# Fitting a minibinder to a dehydrogenase strand and helix

A phenylalanine on an early helix, bulky and aromatic, is the most distinctive residue of this site on 2,3-dihydro-2,3-dihydroxybenzoate dehydrogenase from Betaproteobacteria. The target shown may be only one domain of the enzyme.

Target sequence: MVGLDFTGQCVWVTGAAQGIGQEVARRFVEAGARVIALDLKFNSPAARGGVLRELPLDIRDANAVAALCRRLAEEDALPDVLVNAAGVLRLGAFDALSIDDWQQCLAVNVSGPFYLLRALMPHFKARRAGAIVNVASNAATCRA

Starting binder, 65 residues: PLAIVTITLDDDDDDDDARIRPEGSGPESEKRAARAAELVAEAMNPRIARKVLREMRRILRELDS

The two are predicted to dock like this:
């Protein structure tokens, strides 16, 4: 049931080029939000304009995250809501997972959200307001 | 100043669904987080959404007391 209204709010969604993140971004637009969609690549990236802006960002790169946050602060586009929907899932036997695959999972699933929070925390503290929604998966945890 | 909600994707596990950890946030931040979590849950799938909505409605009632 759609009854949620985010008019006047800015929402950032990571992992927004596909999957859950893309659907989340679409629904926030339908709910009236200005949405910053963040992912490594978009087919037709938009830098600014409209209510949906698709901006490339590698959240594994702490300097890139900080730089984007500074740019968007100048545009009054820092978030009221941050949705961390970026994630990589490597299915398969744990012994088949390469070290590089493991490092990629940690960089995207752990480091990236931390870099974003670290860069945005002064903004959330100054406003005494903010919301973070994390989308997590138990698929990376072995059934014990 | 921050409310955090985590929505866990799970096949058959009914463990903890969502948590809000306010750090100096007021009731408005927690309401914003709950409403945002509801929207995200609806985007995921109906079974997960129902679990998340049940918990968020409980939290919102406690905040509106």
């Amino acid at each position: 049931m759609v009854g949620l209204d985010f008019t006047g709010q800015c929402v950032w969604v990571t992992g927004a080029a596909q999957g859950i993140g893309q659907e989340v971004a679409r629904r926030f637009v339908e709910a009236g939000a200005r949405v910053i969609a963040l992912d490594l690549k978009f087919n037709s990236p938009a830098a600014r304009g409209g209510v949906l802006r698709e901006l490339p960002l590698d959240i594994r790169d702490a300097n890139a995250v900080a730089a984007l946050c500074r740019r968007l602060a100048e545009e009054d586009a820092l978030p009221d809501v941050l949705v961390n929907a970026a994630g990589v899932l490597r299915l398969g036997a744990f012994d088949a997972l390469s070290i590089d695959d493991w490092q990629q999972c940690l960089a995207v699933n752990v480091s990236g959200p931390f870099y974003l929070l670290r860069a945005l925390m002064p903004h959330f503290k100054a406003r005494r307001a903010g919301a973070i929604v994390n989308v997590a998966s138990n698929a990376a945890t072995c059934r014990a | 100043p921050l409310a955090i909600v985590t929505i866990t994707l799970d096949d058959d596990d009914d463990d903890d669904d969502a948590r809000i950890r306010p750090e100096g946030s007021g009731p408005e931040s927690e309401k914003r987080a709950a409403r945002a979590a509801e929207l995200v849950a609806e985007a995921m799938n109906p079974r997960i959404a129902r679990k998340v909505l049940r918990e968020m409605r409980r939290i919102l009632r406690e905040l509106d007391s």

That phenylalanine is F28, and the site also includes a target strand running from G130 to S137. All structures and binding effects described here were computed, not measured. The starting binder had no reliable placement on the target. Each trial made swaps in the incumbent, the best binder so far, and was compared with it.

## 1. D11V/D13M

With D11V/D13M, predicted binding was essentially unchanged. Both swaps replaced acidic residues in a binder loop with hydrophobic ones, but the model could place neither version with confidence. The starting design remained the incumbent.

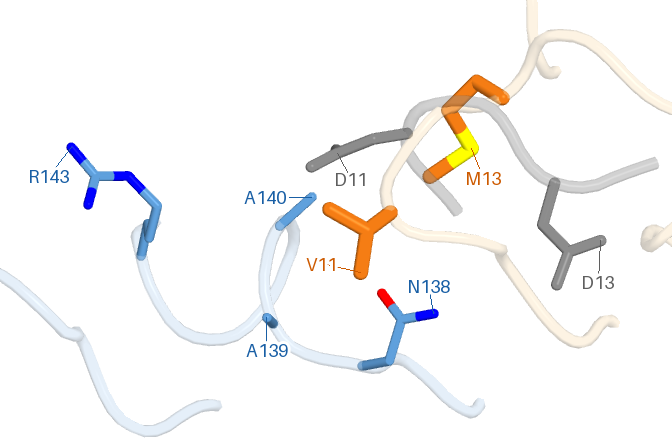
D11V/D13M with target N138, A139, A140 and R143; in the close-ups, old side chains are gray, new ones orange and target residues blue. In every panel, a dashed line is a polar contact in that particular model; the text goes by what most predictions agree on, which may be fewer bonds.

## 2. P27I/E38I

P27I/E38I was predicted to strengthen binding, and the variant became the incumbent. The binder now had a defined pose, in which I38, on its first helix, rested against target L4, a natural partner for a hydrophobic side chain. Binder I27 made no consistent contact, although removing proline may have steadied that helix. Either swap could have supplied the gain.

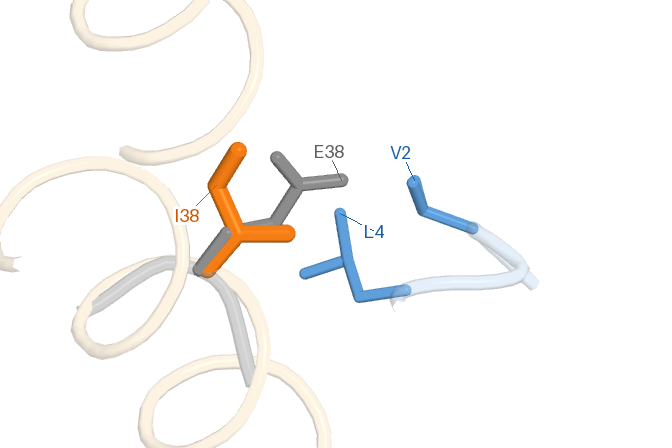
E38I with target V2 and L4.

## 3. I4L/D15A/A36E

Predicted affinity was lower for I4L/D15A/A36E, which was set aside. The binder adopted a different pose: its residue 4 moved from target I132 to M121, and its residue 36 left target F6 and F28 for A139. Loop position 15 had no lasting contact in either version. A charged glutamate would suit the aromatic patch poorly, which may explain the move.

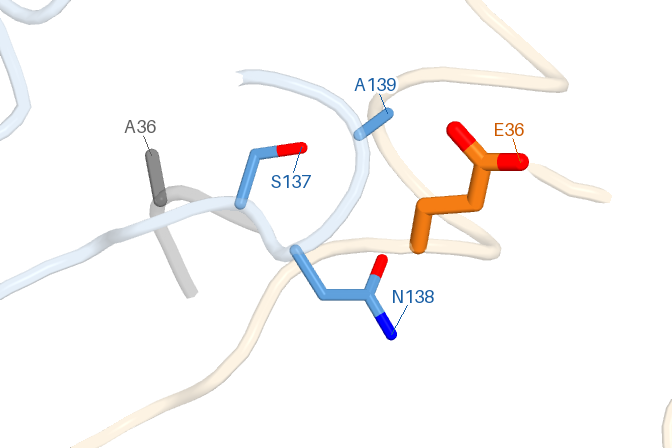
A36E with target S137, N138 and A139, the old binder overlaid on the new pose.

## 4. T8R/S29T/A37F

T8R/S29T/A37F made predicted binding much weaker, and no dependable pose survived. In the incumbent, binder T8 had grazed target A136, S137 and N138, binder S29 had hydrogen-bonded to the backbone of target G130, and binder A37 had brushed target V133. Arginine and phenylalanine may have been too large for these positions, though neither was tested alone.

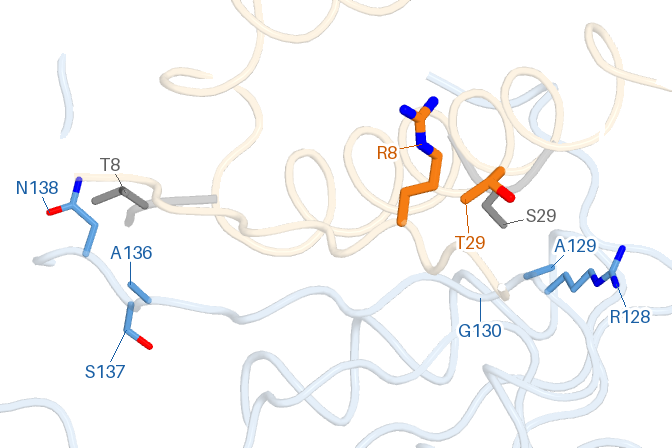
S29T and T8R with target R128, A129, G130, A136, S137 and N138.

## 5. A3L/T8V/D10Q

Predicted affinity was far lower with A3L/T8V/D10Q. Binder A3 had paired with target G130 and I132 through backbone hydrogen bonds, T8 had lain lightly against the far end of that target strand, and D10 had hydrogen-bonded to target N138. The variant could not be placed reliably. Leucine keeps the same backbone groups, so any harm at position 3 presumably came from its bulk.

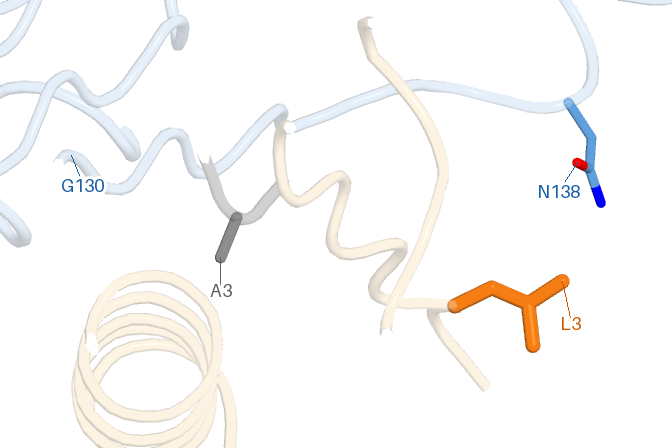
A3L with target G130 and N138, the variant overlaid on the earlier design's pose.

## 6. L2F/I38A

L2F/I38A left predicted binding about the same, so the incumbent stayed. On the binder's strand, F2 kept the leucine's contacts with target F124, G130 and I132 and also reached L117 and M121. On its helix, A38 retained only a glancing touch on target L4. A gain at one position may have offset a loss at the other, or both may have mattered little.

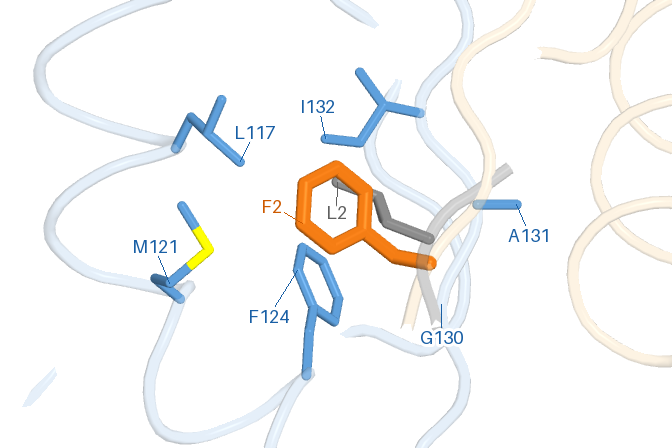
L2F with target L117, M121, F124, G130, A131 and I132.

## 7. I7A/T8V/A43I

I7A/T8V/A43I was predicted to weaken binding, and the pose became uncertain. Binder I7 had leaned on target V133 while its backbone bonded to N134 and A136, and binder A43 had sat against target E23 and V24. Alanine at 7 removed hydrophobic surface and favors strands less, while isoleucine at 43 may have crowded the target helix. T8V also removed a hydroxyl, so the cause was unresolved.

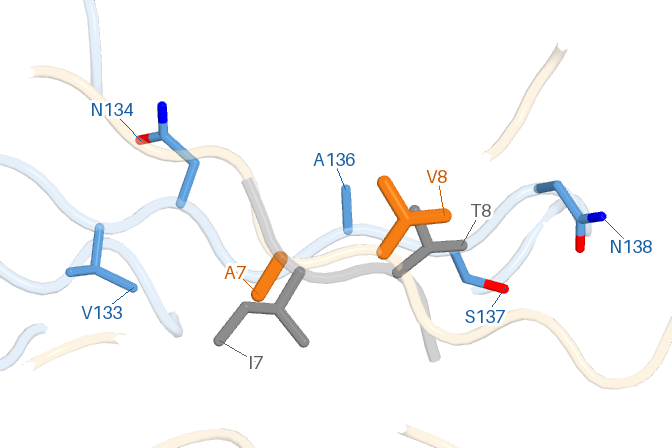
I7A and T8V with target V133, N134, A136, S137 and N138.

## 8. I7N/A36V/L53E

For I7N/A36V/L53E, predicted binding was much weaker, with no trustworthy placement. Asparagine put a polar group where binder I7 had met target V133. Valine added a branch where binder A36 had fitted against target F6 and F28, and it is also less suited to helices. Binder L53, on the second helix, had made no regular contact, so the other swaps were likelier causes.

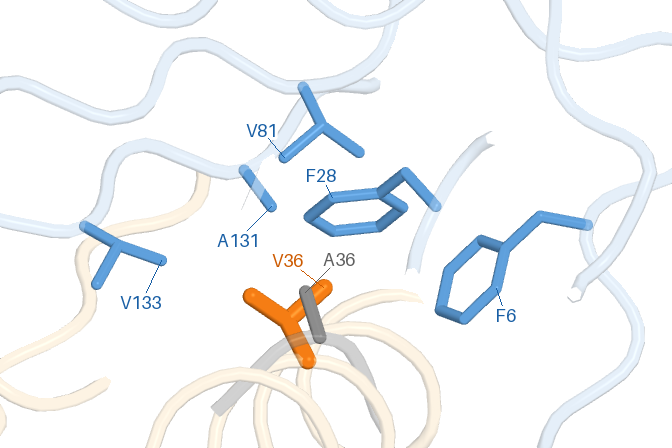
A36V with target F6, F28, V81, A131 and V133.

## 9. I7T/S29A/R35A

Predicted affinity fell sharply with I7T/S29A/R35A, and the model again failed to settle on a pose. S29A removed the hydroxyl that had bonded to target G130, and R35A removed the long side chain that had lain against target L4. Threonine kept the branching of binder I7 but was smaller and more polar. Together with the alanine and asparagine variants, this suggested a need for hydrophobic bulk there, although other swaps accompanied each.

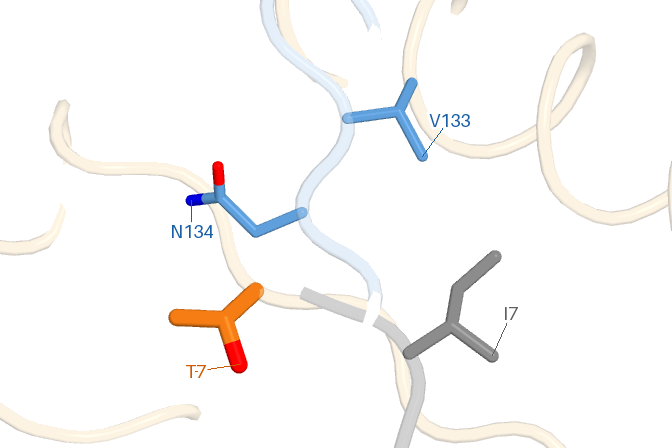
I7T with target V133 and N134, the variant overlaid on the earlier design's pose.

## 10. R35V/E42W

R35V/E42W was predicted to weaken binding greatly. Binder R35 had contacted target L4, and binder E42 had just reached target R27; afterwards no pose was credible. Like alanine, valine lacks the reach of arginine, whose hydrocarbon stem can cover a leucine. The large tryptophan could equally have disrupted the fit.

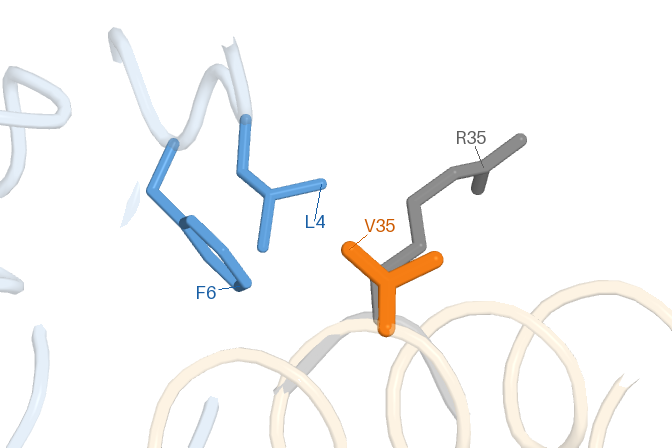
R35V with target L4 and F6.

## 11. E42Q/L53E

Predicted binding was much stronger with E42Q/L53E, which became the incumbent. Binder Q42 lay against target R27, where glutamate had made only slight contact. Binder A33 gained contact with target A131, and binder D10 gained a hydrogen bond to target S137 while losing its packing against N138.

Binder E53 still made no persistent contact. Giving up a negative charge beside an arginine is not an obvious gain, so the contacts did not fully explain the result. Since L53E also appeared in trial 8, that loss probably came from I7N or A36V.

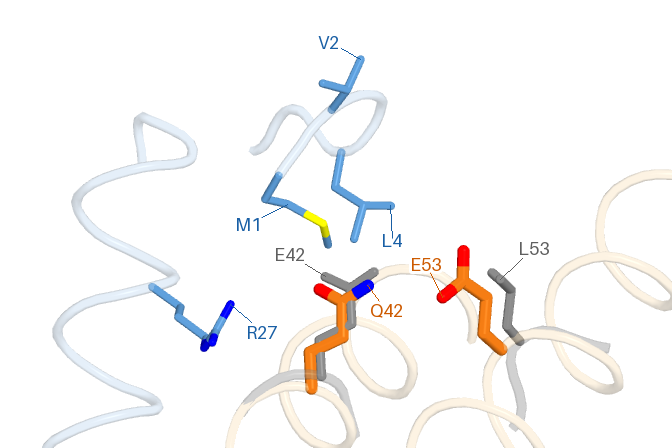
E42Q/L53E with target M1, V2, L4 and R27.

## 12. L9I/L39V

L9I/L39V produced no clear change in predicted affinity and was not kept. At the end of the binder's strand, I9 retained target V135 and S137, lost side-chain contact with I20 and A136, and added a backbone bond to N138. On the helix, V39 kept target F6, R27 and F28 and added L4. Both positions seemed to tolerate a similar aliphatic side chain.

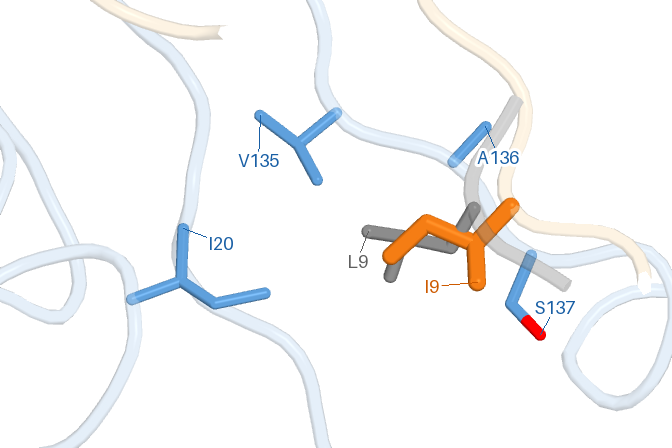
L9I with target I20, V135, A136 and S137.

## 13. I4L/L39Y

With I4L/L39Y, predicted binding was weaker, and the incumbent stood. Binder residue 4 still touched target I132. Binder Y39 kept the leucine's partners, reached target A31, and hydrogen-bonded to target D5 and the backbone of G3. However, binder R35 and I38 both lost target L4. The larger ring may have displaced that leucine, a cost the new hydrogen bonds apparently did not repay.

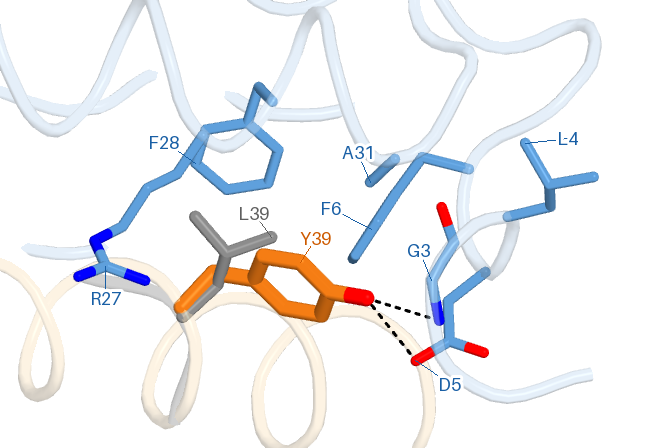
L39Y with target G3, L4, D5, F6, R27, F28 and A31.

## 14. L9I/D11V

Predicted affinity held roughly level with L9I/D11V, which was not carried forward. The binder's strand nevertheless appeared to slide along its partner. Binder I9 met target V133 and paired with N134 and A136, as I7 had done. Binder V11 traded the aspartate's hydrogen bond with target N138 for a backbone bond to A136 and contact with S137. A different strand register thus seemed about equally acceptable.

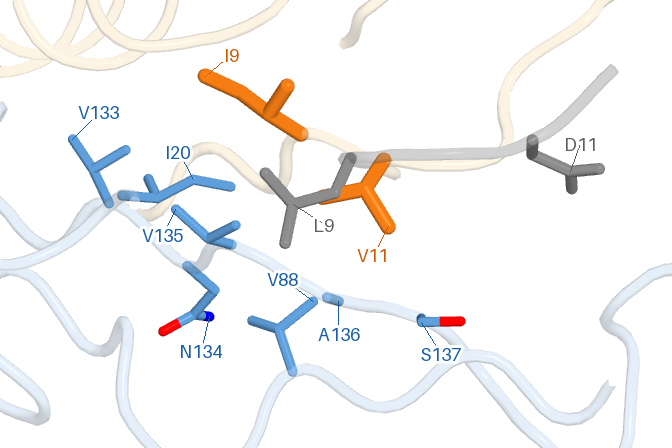
L9I/D11V with target I20, V88 and V133 through S137, the old binder overlaid on the new pose.

## 15. D10N/D11A

D10N/D11A made little difference to predicted binding, and the incumbent was retained. The binder's loop lost hydrogen bonds to target S137 and N138, leaving only faint contacts with N138 and A139. Binder L9 gained a backbone bond to target N138 but drew away from V135 and A136. The aspartates' hydrogen bonds therefore looked dispensable.

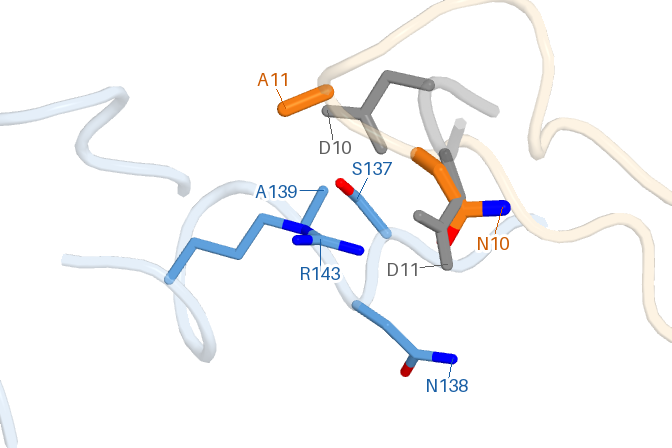
D10N/D11A with target S137, N138, A139 and R143.

## 16. D10N/S29T/E30Q

Predicted affinity was higher for D10N/S29T/E30Q, and it replaced the incumbent. Binder N10 hydrogen-bonded to target N138 and rested against it, where aspartate had bonded to S137. Binder T29 exchanged the serine's hydrogen bond for packing against target A129 and G130, while Q30 made no stable contact. Binder A37 settled onto target V133, and L9 traded side-chain contacts for a backbone bond to N138.

No single swap could be credited. D10N had appeared in a neutral variant and S29T in a much poorer one, so their effects depended on context or were masked by accompanying swaps.

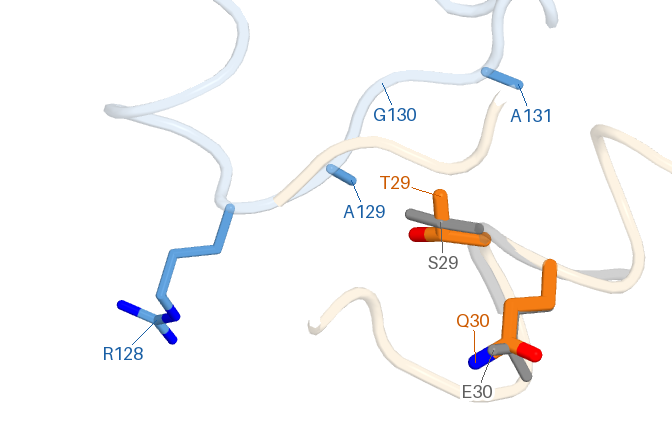
S29T and E30Q with target R128, A129, G130 and A131.

## 17. P1F/A3I/A36L

P1F/A3I/A36L was predicted to weaken binding severely, and it was discarded without a convincing pose. Binder P1 had touched target K125 and R128, A3 had paired with the target strand, and A36 had nestled against target F6 and F28. Every variant that enlarged position 3 or 36 fared worse, which suggested tight spaces, though none isolated either position.

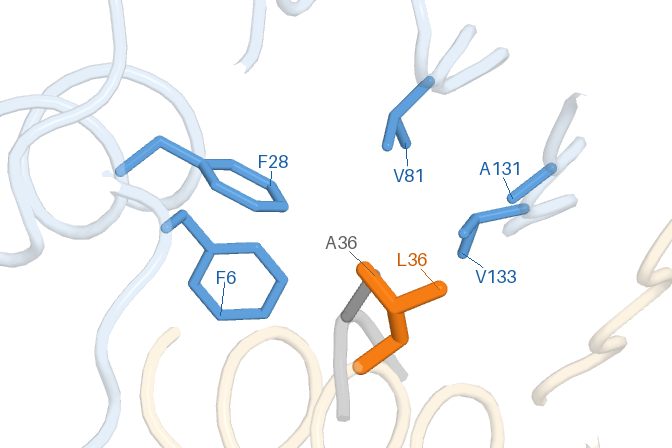
A36L with target F6, F28, V81, A131 and V133.

## The resulting design

The best design came from trial 16 and carried D10N/P27I/S29T/E30Q/E38I/E42Q/L53E. Its predicted binding was much stronger than that of the start, and its interface was modelled with confidence.

Final binder: PLAIVTITLNDDDDDDDARIRPEGSGIETQKRAARAAILVAQAMNPRIARKVEREMRRILRELDS

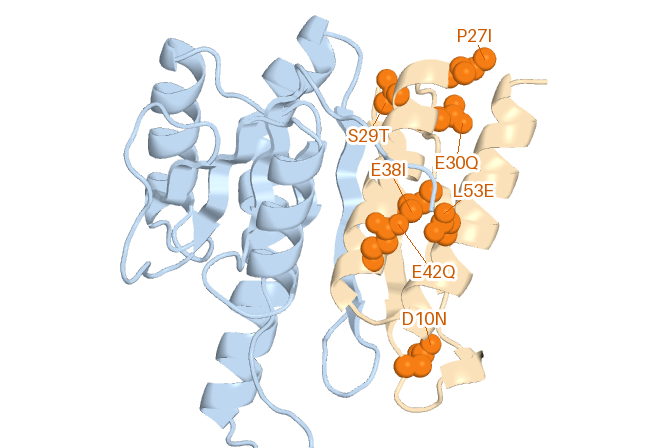
The whole final complex, with the target pale blue, the binder pale orange and side chains that differ from the start as orange spheres.

## What this target wants from a binder

The predictions favored a binder strand paired along target G130 to N138, with backbone hydrogen bonds from binder positions 1, 3, 5, 7 and 9. Small A3 and hydrophobic I7 were worth preserving. Position 2 accepted leucine or phenylalanine against target M121, F124 and I132, and asparagine at 10 suited target N138.

On the binder's first helix, they favored alanine at 36 against target F6 and F28, and at 37 and 43 against V133 and V24, respectively. Aliphatic L39 and V40 covered target F28, while M44 met target I20 and V135. Long R35 and hydrophobic I38 lay over target L4, Q42 over R27, and T29 over A129 and G130. Binder R32 hydrogen-bonded to target Q9, despite the nearby like charge of R127.

The predictions argued against enlarging the interface alanines, making position 7 small or polar, shortening R35, or placing large aromatics at 39 or 42. Because swaps were always combined, these preferences remain inferences, and keeping the pose and the cover over target L4 appeared more valuable than adding hydrogen bonds.